Side-chain changes in a minibinder against a four helix bundle protein

The target was a four helix bundle protein from an Acidobacteriota bacterium.

Target sequence: MSESIVLTKAIKFALRIVALYRYLTDEKKEFVMSKQILLSGAFIAKHVNAALHARSREAFASEMYVALQKALETQLWLLLLNEAKFISNEQHQSMKDDCVEMIKLTSSISKTSHQNE

Starting binder sequence: ESEEAKKARRLSKLLDETYEFANSKSGAIKEKAQKFASEIQVLYVNLTAIAEKFKEAGGEGGGSEEDEELAEKLADEHDELVEEVEEFMKNN

This is the structural model for those sequences.
């Protein structure tokens, strides 16, 4: 899969995270977990973008690993928001599917870069 | 590099600075800095998204009229937010 496709998907996911953040703050009046998921979800795109502009294979791999970690954090926040009843099971499943795709993409790319160690 | 991408890069730098500022503070000042960081994040995502859309459209005269209008609104929001955040950090 092209790395530019990964950035496109990360940006689309980040836009969904922004919409979720607005829903949580505006409708549900939730201000703690919403800030955390905004940070982790948006940082997936930030670090994927940084990886694509990296000046070395080591920098590329490092940025992709961070993107993976942010995706894993985002999955946890989605679970916690659902368990706390701030989002429905349907909302959770929809966001989780996109988040799992980001985990798979960033993990696959991170593993490929790591093999050169 | 588009104007939107330049603005997104500036926001990424401002975000790092805002978090460093927040980490050096406590109480209401820290909380307000963290709220600014959330606003910077939202604007960063929106500017990055429109910049990528214009880049994929070929760069020159890219995007629909709706996209151009959104880009102008985001640019105005960028300028206002940067000024507000920088003034806040300078005064606290």
């Amino acid at each position: 899969m092209s790395e530019s496709i990964v950035l496109t998907k990360a940006i689309k996911f980040a836009l969904r995270i922004v919409a979720l953040y607005r829903y949580l703050t505006d409708e549900k009046k939730e201000f703690v977990m919403s800030k955390q998921i905004l940070l982790s979800g948006a940082f997936i795109a930030k670090h994927v973008n940084a990886a694509l502009h990296a000046r070395s294979r080591e920098a590329f791999a490092s940025e992709m690993y961070v993107a993976l970690q942010k995706a894993l954090e985002t999955q946890l926040w989605l679970l916690l928001l659902n368990e706390a009843k701030f989002i429905s099971n349907e909302q959770h499943q929809s966001m989780k599917d996109d988040c799992v795709e980001m985990i798979k993409l960033t993990s696959s790319i991170s593993k490929t870069s790591h093999q050169n160690e | 590099e588009s104007e939107e991408a330049k603005k997104a890069r500036r926001l990424s730098k401002l975000l790092d600075e805002t978090y460093e500022f927040a980490n050096s503070k406590s109480g209401a000042i820290k909380e307000k800095a963290q709220k600014f960081a959330s606003e910077i994040q939202v604007l960063y995502v929106n500017l990055t998204a429109i910049a990528e859309k214009f880049k994929e459209a070929g760069g020159e005269g890219g995007g629909s009229e709706e996209d151009e209008e959104l880009a102008e609104k985001l640019a105005d929001e960028h300028d206002e937010l940067v000024e507000e955040v920088e003034e806040f950090m300078k005064n606290n």

All structures and effects on binding were predicted by computation, and none was measured.

Step 1 combined two mutations in the binder's second helix, Ser38 to Trp and Ala49 to Tyr. Ser38 had only grazed target Tyr21, Lys35 and Leu38, while Ala49 had rested against target Leu15. The pair was predicted to be highly deleterious, and the starting design remained the baseline. The variant could not be placed reliably on the target. One or both aromatic rings probably needed more room than the small residues had occupied, but their effects could not be separated.

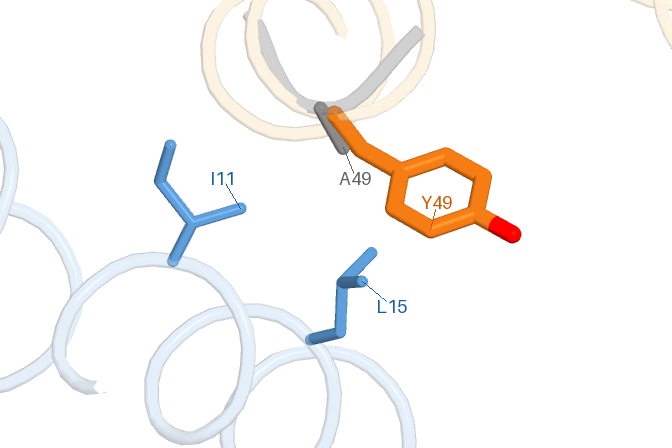
Ala49 to Tyr, overlaid on the earlier pose, with the old side chain in gray, the new one in orange and target Ile11 and Leu15 in blue. Throughout, dashed lines are the polar contacts of just the one model drawn; only those that persist from model to model count as bonds in the text.

Step 2 changed binder Thr48, which lay against target Ile11 from the second helix, to Tyr. Predicted binding was much weaker, and the mutation was dropped. No dependable binding arrangement emerged, which suggested that a long, rigid ring did not fit where the compact threonine had been.

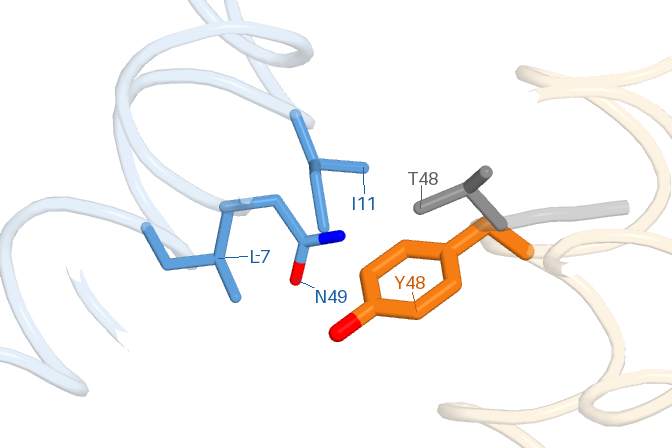
Thr48 to Tyr, shown with target Leu7, Ile11 and Asn49.

Step 3 paired Tyr19 to Phe in the binder's first helix with Glu52 to Gln in its second. Tyr19 had contacted target Leu39, and Glu52 target Ile11. Together the mutations were expected to enhance affinity greatly, and both entered the baseline. Each new residue kept its predecessor's partner. Removing a hydroxyl at one site and a charge at the other plausibly made it cheaper to bury these side chains against hydrophobic residues, though this step alone did not show how much each contributed.

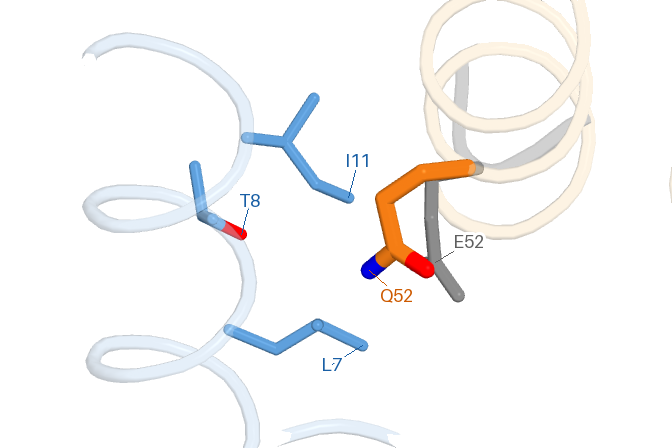
Glu52 to Gln, shown with target Leu7, Thr8 and Ile11.

In step 4, Gln41 in the binder's second helix was changed to Arg. The glutamine had lain across target Leu38 and Leu39 and formed a hydrogen bond to the backbone of Leu39. The mutation was expected to reduce affinity sharply, so Gln41 stayed. With arginine, the binder's position became uncertain. A longer, charged side chain may have been unable to reproduce the backbone hydrogen bond while fitting beside the leucines.

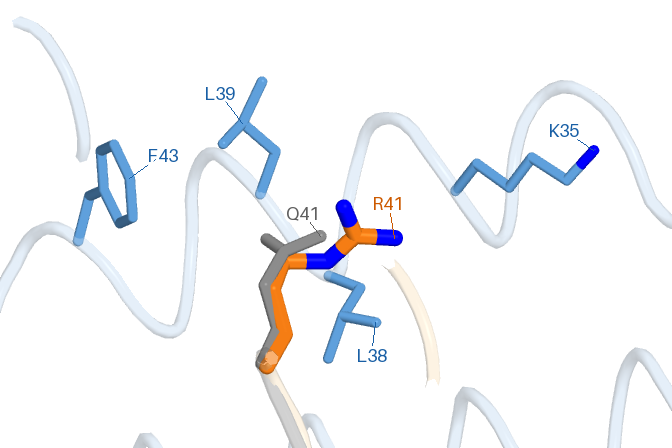
Gln41 to Arg, overlaid on the earlier pose, with target Lys35, Leu38, Leu39 and Phe43.

Step 5 changed Gly62 to Ser, at a binder loop position with no persistent target contact. This was predicted to be neutral and was not carried forward. The serine did not engage the target either, and the loop apparently accommodated a small side chain with little consequence for the interface.

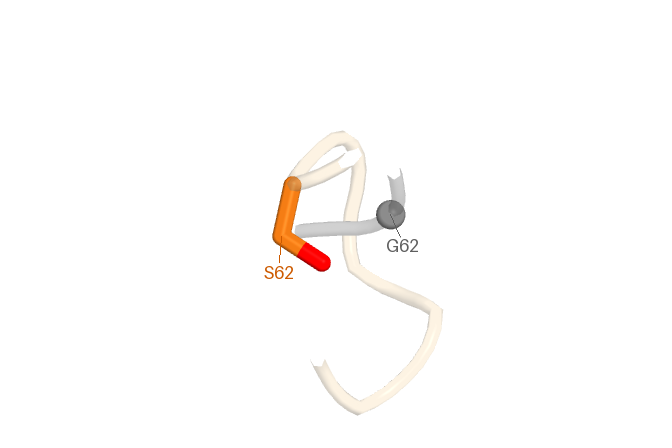
Gly62 to Ser, with the old binder overlaid on the new pose and no target residue near enough to draw.

Step 6 changed Glu39 to Gly in the binder's second helix, where the glutamate had no regular partner on the target. Predicted binding was weaker, and Glu39 was retained. Glycine also made no lasting contact, so the contacts did not explain the loss. Its flexible backbone favors helices poorly, however, and may have loosened the helix that carried most of the interface.

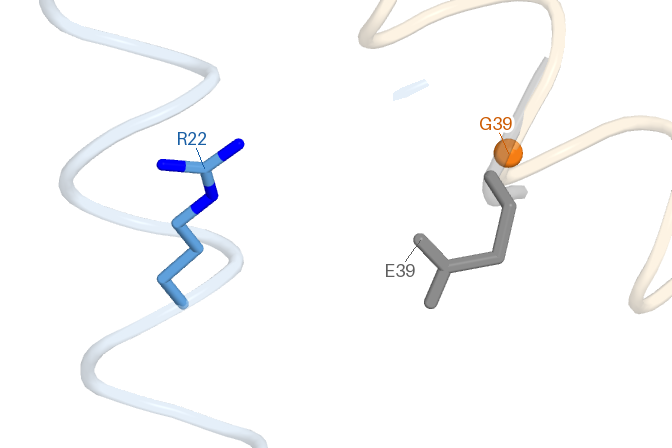
Glu39 to Gly, shown with target Arg22.

Step 7 moved to the binder's third helix with Glu68 to Gln. The glutamate had not engaged the target in any sustained way. Predicted binding was essentially unchanged, and the baseline stood. The glutamine likewise lay away from the target, so the charge at this position seemed to matter little.

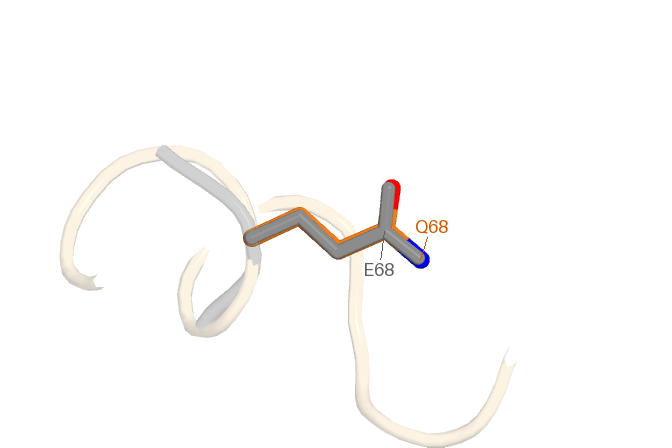
Glu68 to Gln, with no target residue close enough to appear.

Step 8 changed Ser38 to Val in the binder's second helix. In the current baseline, the serine sat against target Tyr21. The mutation was predicted to be strongly deleterious and was discarded. Valine touched both Tyr21 and Leu38 of the target, but binder Val42 lost its contacts with those same residues, and binder Val45 lost target Ala42. The branched side chain probably acted as a wedge, adding a local contact at the expense of packing farther along the helix.

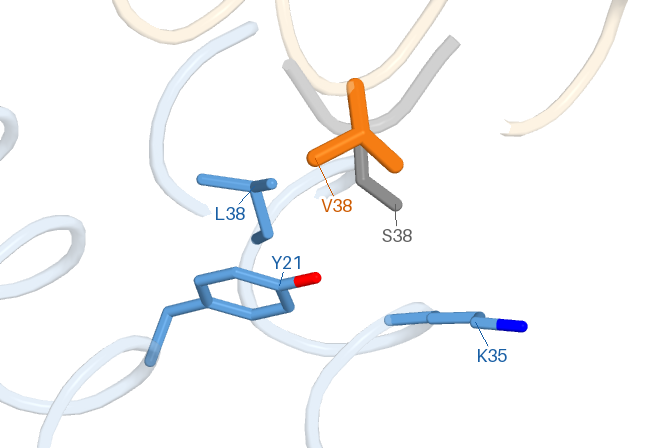
Ser38 to Val, shown with target Tyr21, Lys35 and Leu38.

Step 9 changed binder Ser38, still resting on target Tyr21, to Ile. Predicted binding was far weaker than for the baseline, and serine remained. Isoleucine reached target Tyr21, Lys35 and Leu38, while binder Val42 again lost Tyr21 and Leu38. The repeated pattern supported the idea that position 38 had to stay small for Val42 to seat properly. It also fitted the result with tryptophan in step 1, although that variant carried a second mutation.

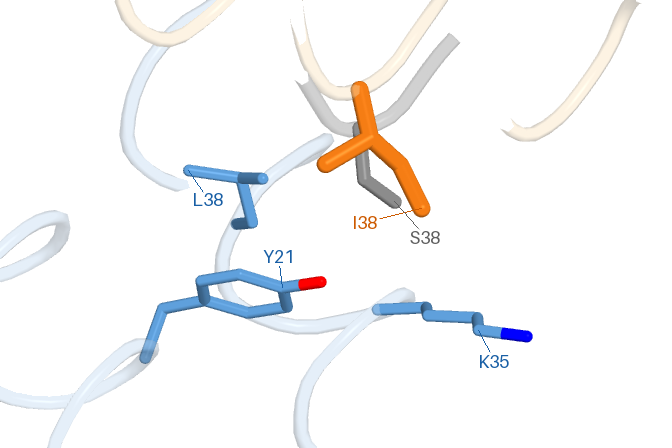
Ser38 to Ile, shown with target Tyr21, Lys35 and Leu38.

Step 10 changed binder Gln41 to Tyr, replacing the side chain that touched target Leu38 and Leu39 and hydrogen bonded to the latter's backbone. A large reduction in affinity was expected, and the mutation was not kept. The model gave no trustworthy placement for the complex. Since an aromatic ring fared as poorly as arginine, the site likely depended on glutamine's size and the geometry of its amide.

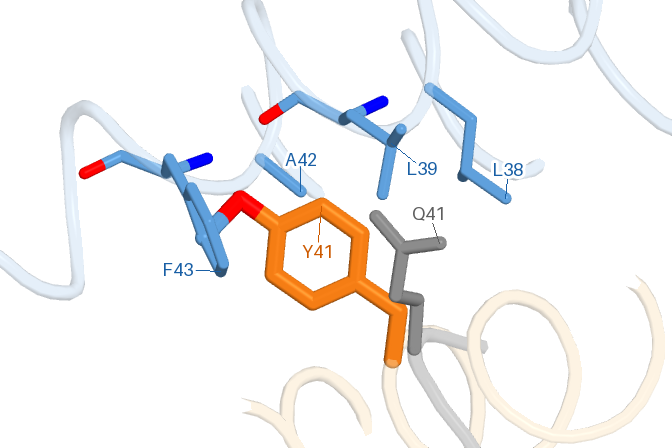
Gln41 to Tyr, shown with target Leu38, Leu39, Ala42 and Phe43.

Step 11 reversed a charge in the binder's second helix with Lys35 to Asp. That lysine had made no consistent contact with the target. The mutation was predicted to be beneficial and joined the baseline. Binder Asp35 formed a salt bridge with the target's own Lys35, which happened to share its number. Replacing a like charge with an opposite one probably turned an unused, possibly repulsive position at the edge of the interface into an attractive one.

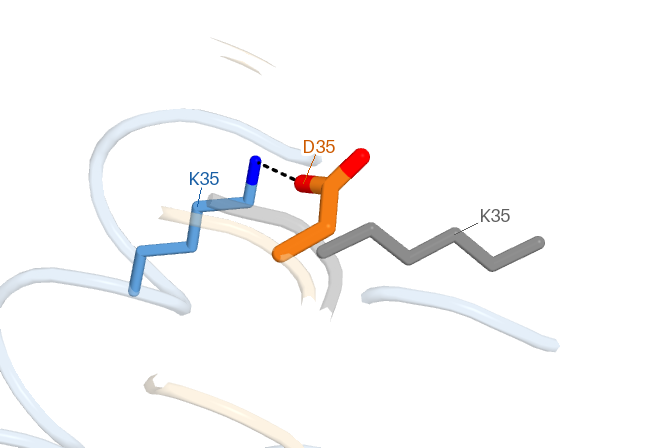
Binder Lys35 to Asp, shown with target Lys35.

Step 12 changed Phe19 to Tyr, restoring the starting residue where the binder's first helix met target Leu39. This was expected to reduce affinity, and Phe19 was kept. Tyrosine still touched Leu39, so the likely cost was a polar hydroxyl in hydrophobic surroundings. By isolating position 19, this step indicated that phenylalanine had contributed to the gain in step 3, while leaving the share of Gln52 unresolved.

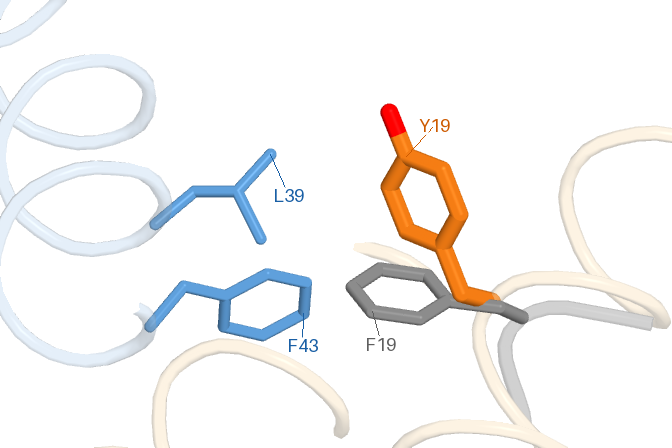
Phe19 to Tyr, shown with target Leu39 and Phe43.

In step 13, the mutation was Ser12 to Glu in the binder's first helix, where the serine had only brushed target Lys46. Predicted binding was much weaker, leaving the baseline as it was. The binder adopted a different pose, in which Glu12 touched target Thr112 and formed a salt bridge with target Arg57. That bridge belonged to another, apparently poorer arrangement, so it could not be read as an addition to the existing interface.

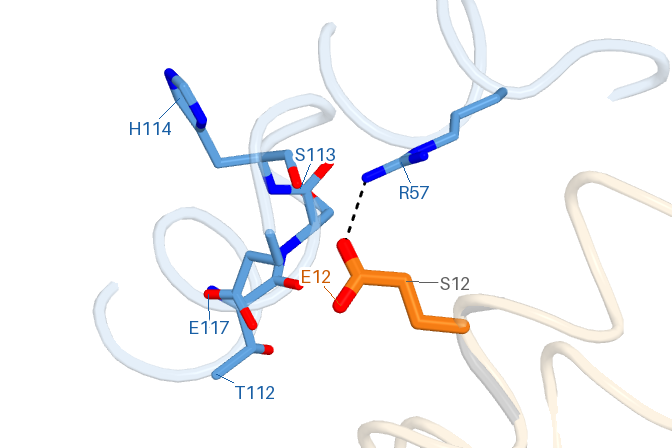
Ser12 to Glu, with the old binder overlaid on the new pose, beside target Arg57, Thr112, Ser113, His114 and Glu117.

Step 14 combined Asp16 to Asn in the binder's first helix with Gln52 to Ser in its second. Asp16, which had formed a salt bridge with target Lys46 in the starting design, touched it only lightly in this baseline, and Gln52 lay against target Ile11. The combination was predicted to be markedly deleterious, and neither mutation was retained. Asn16 stayed in marginal contact with Lys46, Ser52 scarcely reached Ile11, and binder Phe19 gained a contact with target Phe43. Poorer coverage of Ile11, the loss of a negative charge near Lys46, or both could have been responsible.

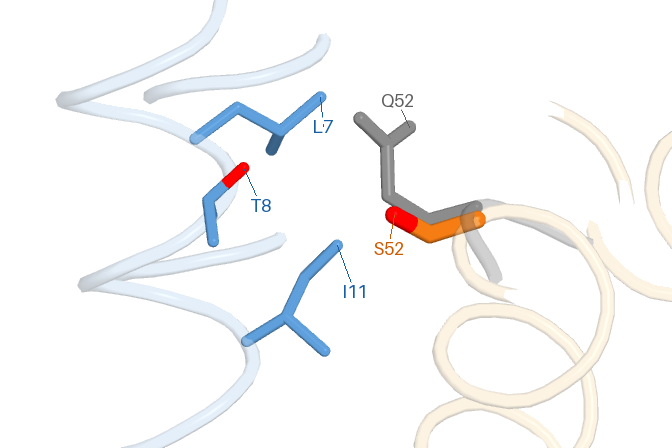
Gln52 to Ser, shown with target Leu7, Thr8 and Ile11.

Step 15 changed Tyr44 to Lys in the binder's second helix, where the tyrosine had leaned on target Lys46. Expected affinity fell steeply, so Tyr44 stayed. No well-defined complex was obtained. The mutation removed a broad aromatic surface and presumably set one positive charge beside another, either of which could have unsettled the interface.

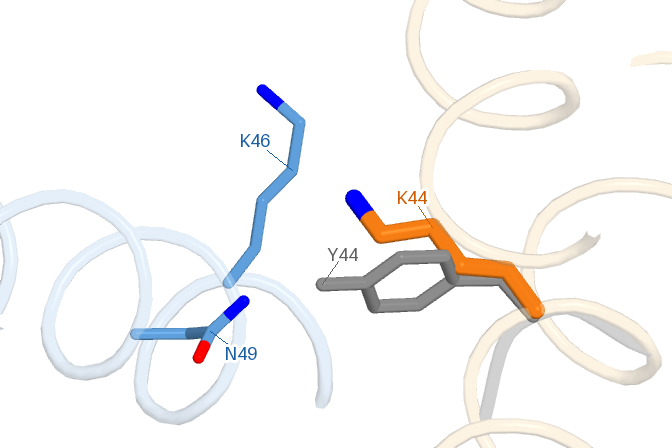
Tyr44 to Lys, overlaid on the earlier pose, with target Lys46 and Asn49.

Step 16 changed binder Thr48, in contact with target Ile11, to Leu. Predicted binding was stronger, and this variant became the baseline. Leucine kept the contact with Ile11 and also reached target Asn49. It is more hydrophobic than threonine and better suited to a helix, and it probably filled the available space without the length and rigidity of the tyrosine in step 2.

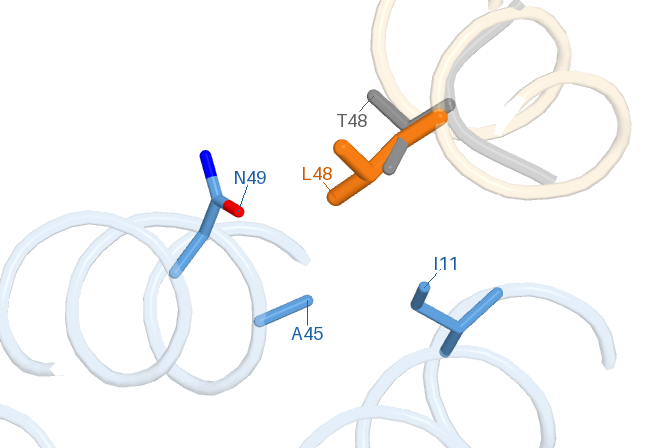
Thr48 to Leu, shown with target Ile11, Ala45 and Asn49.

Step 17 changed Phe19 to Met in the binder's first helix. By this point the phenylalanine contacted both Leu39 and Phe43 of the target. The exchange was predicted to be neutral, and the baseline kept Phe19. Methionine reached the same partners. Taken with the tyrosine result, this suggested that a sizeable nonpolar side chain mattered more here than an aromatic ring.

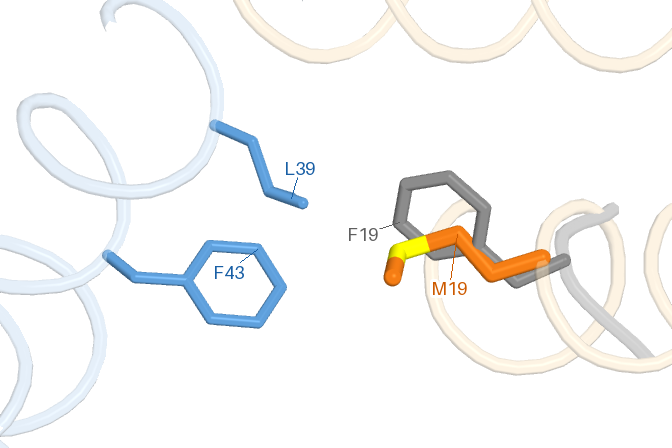
Phe19 to Met, shown with target Leu39 and Phe43.

Step 18 paired Ala49 to Val with Gln52 to Leu in the binder's second helix. Ala49 had touched target Leu15, while Gln52 had contacted target Ile11 and, in this baseline, hydrogen bonded to target Thr8. The pair was expected to reduce affinity greatly and was set aside. Val49 touched Ile11 and Leu15, and Leu52 touched Thr8 and Ile11, but the hydrogen bond was gone and binder Val45 lost target Ala42. Crowding at position 49 and loss of the amide at position 52 were both plausible causes, and neither was tested alone.

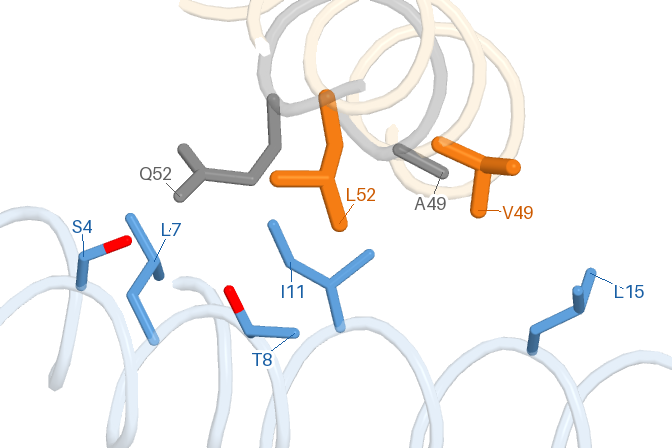
Gln52 to Leu and Ala49 to Val, shown with target Ser4, Leu7, Thr8, Ile11 and Leu15.

The best design overall was the baseline from step 16, which carried Tyr19 to Phe, Lys35 to Asp, Thr48 to Leu and Glu52 to Gln. Its predicted binding was far stronger than that of the starting design, and its interface was modelled with confidence.

Final binder sequence: ESEEAKKARRLSKLLDETFEFANSKSGAIKEKAQDFASEIQVLYVNLLAIAQKFKEAGGEGGGSEEDEELAEKLADEHDELVEEVEEFMKNN

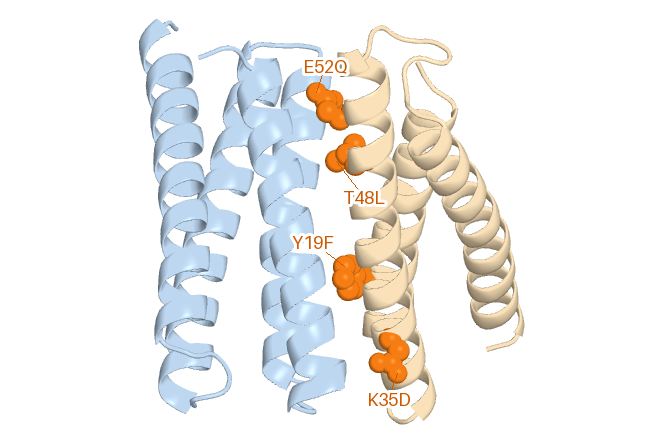
The whole final complex, with the target in pale blue, the binder in pale orange and the side chains that differ from the start as orange spheres.

The predictions favored a binder that laid compact nonpolar side chains from its second helix along the target's hydrophobic face. Binder Val42 met target Val18, Tyr21 and Leu38, and binder Val45 met target Ala14, Leu15, Val18 and Ala42. Neither valine was mutated, but variants that disturbed their packing had much weaker predicted binding. Farther along the binder, leucine was the preferred residue tried at position 48, against target Ile11 and Asn49, and Ala49 sat on target Leu15. From the first helix, binder Leu15 covered target Phe43, and position 19 did best with Phe or Met against target Leu39 and Phe43.

Around that core, the favored design matched the target's polar groups. Binder Asp35 and Asp16 paired with target Lys35 and Lys46, respectively, and binder Tyr44 also lay against Lys46. Glutamine suited binder position 41, beside target Leu38 and Leu39, while binder Gln52 covered target Ile11 and joined binder Glu56 in hydrogen bonding to target Thr8.

On the binder, the predictions argued against enlarging Ser38, putting Arg or Tyr at position 41, and introducing Tyr at 19 or 48, Lys at 44, Glu at 12 or Gly at 39. Enlarging Ala49 and replacing Asp16 or Gln52 also looked risky, though that evidence came only from paired mutations. Added contacts were favored where they left the central packing intact, and disfavored where they came at its expense.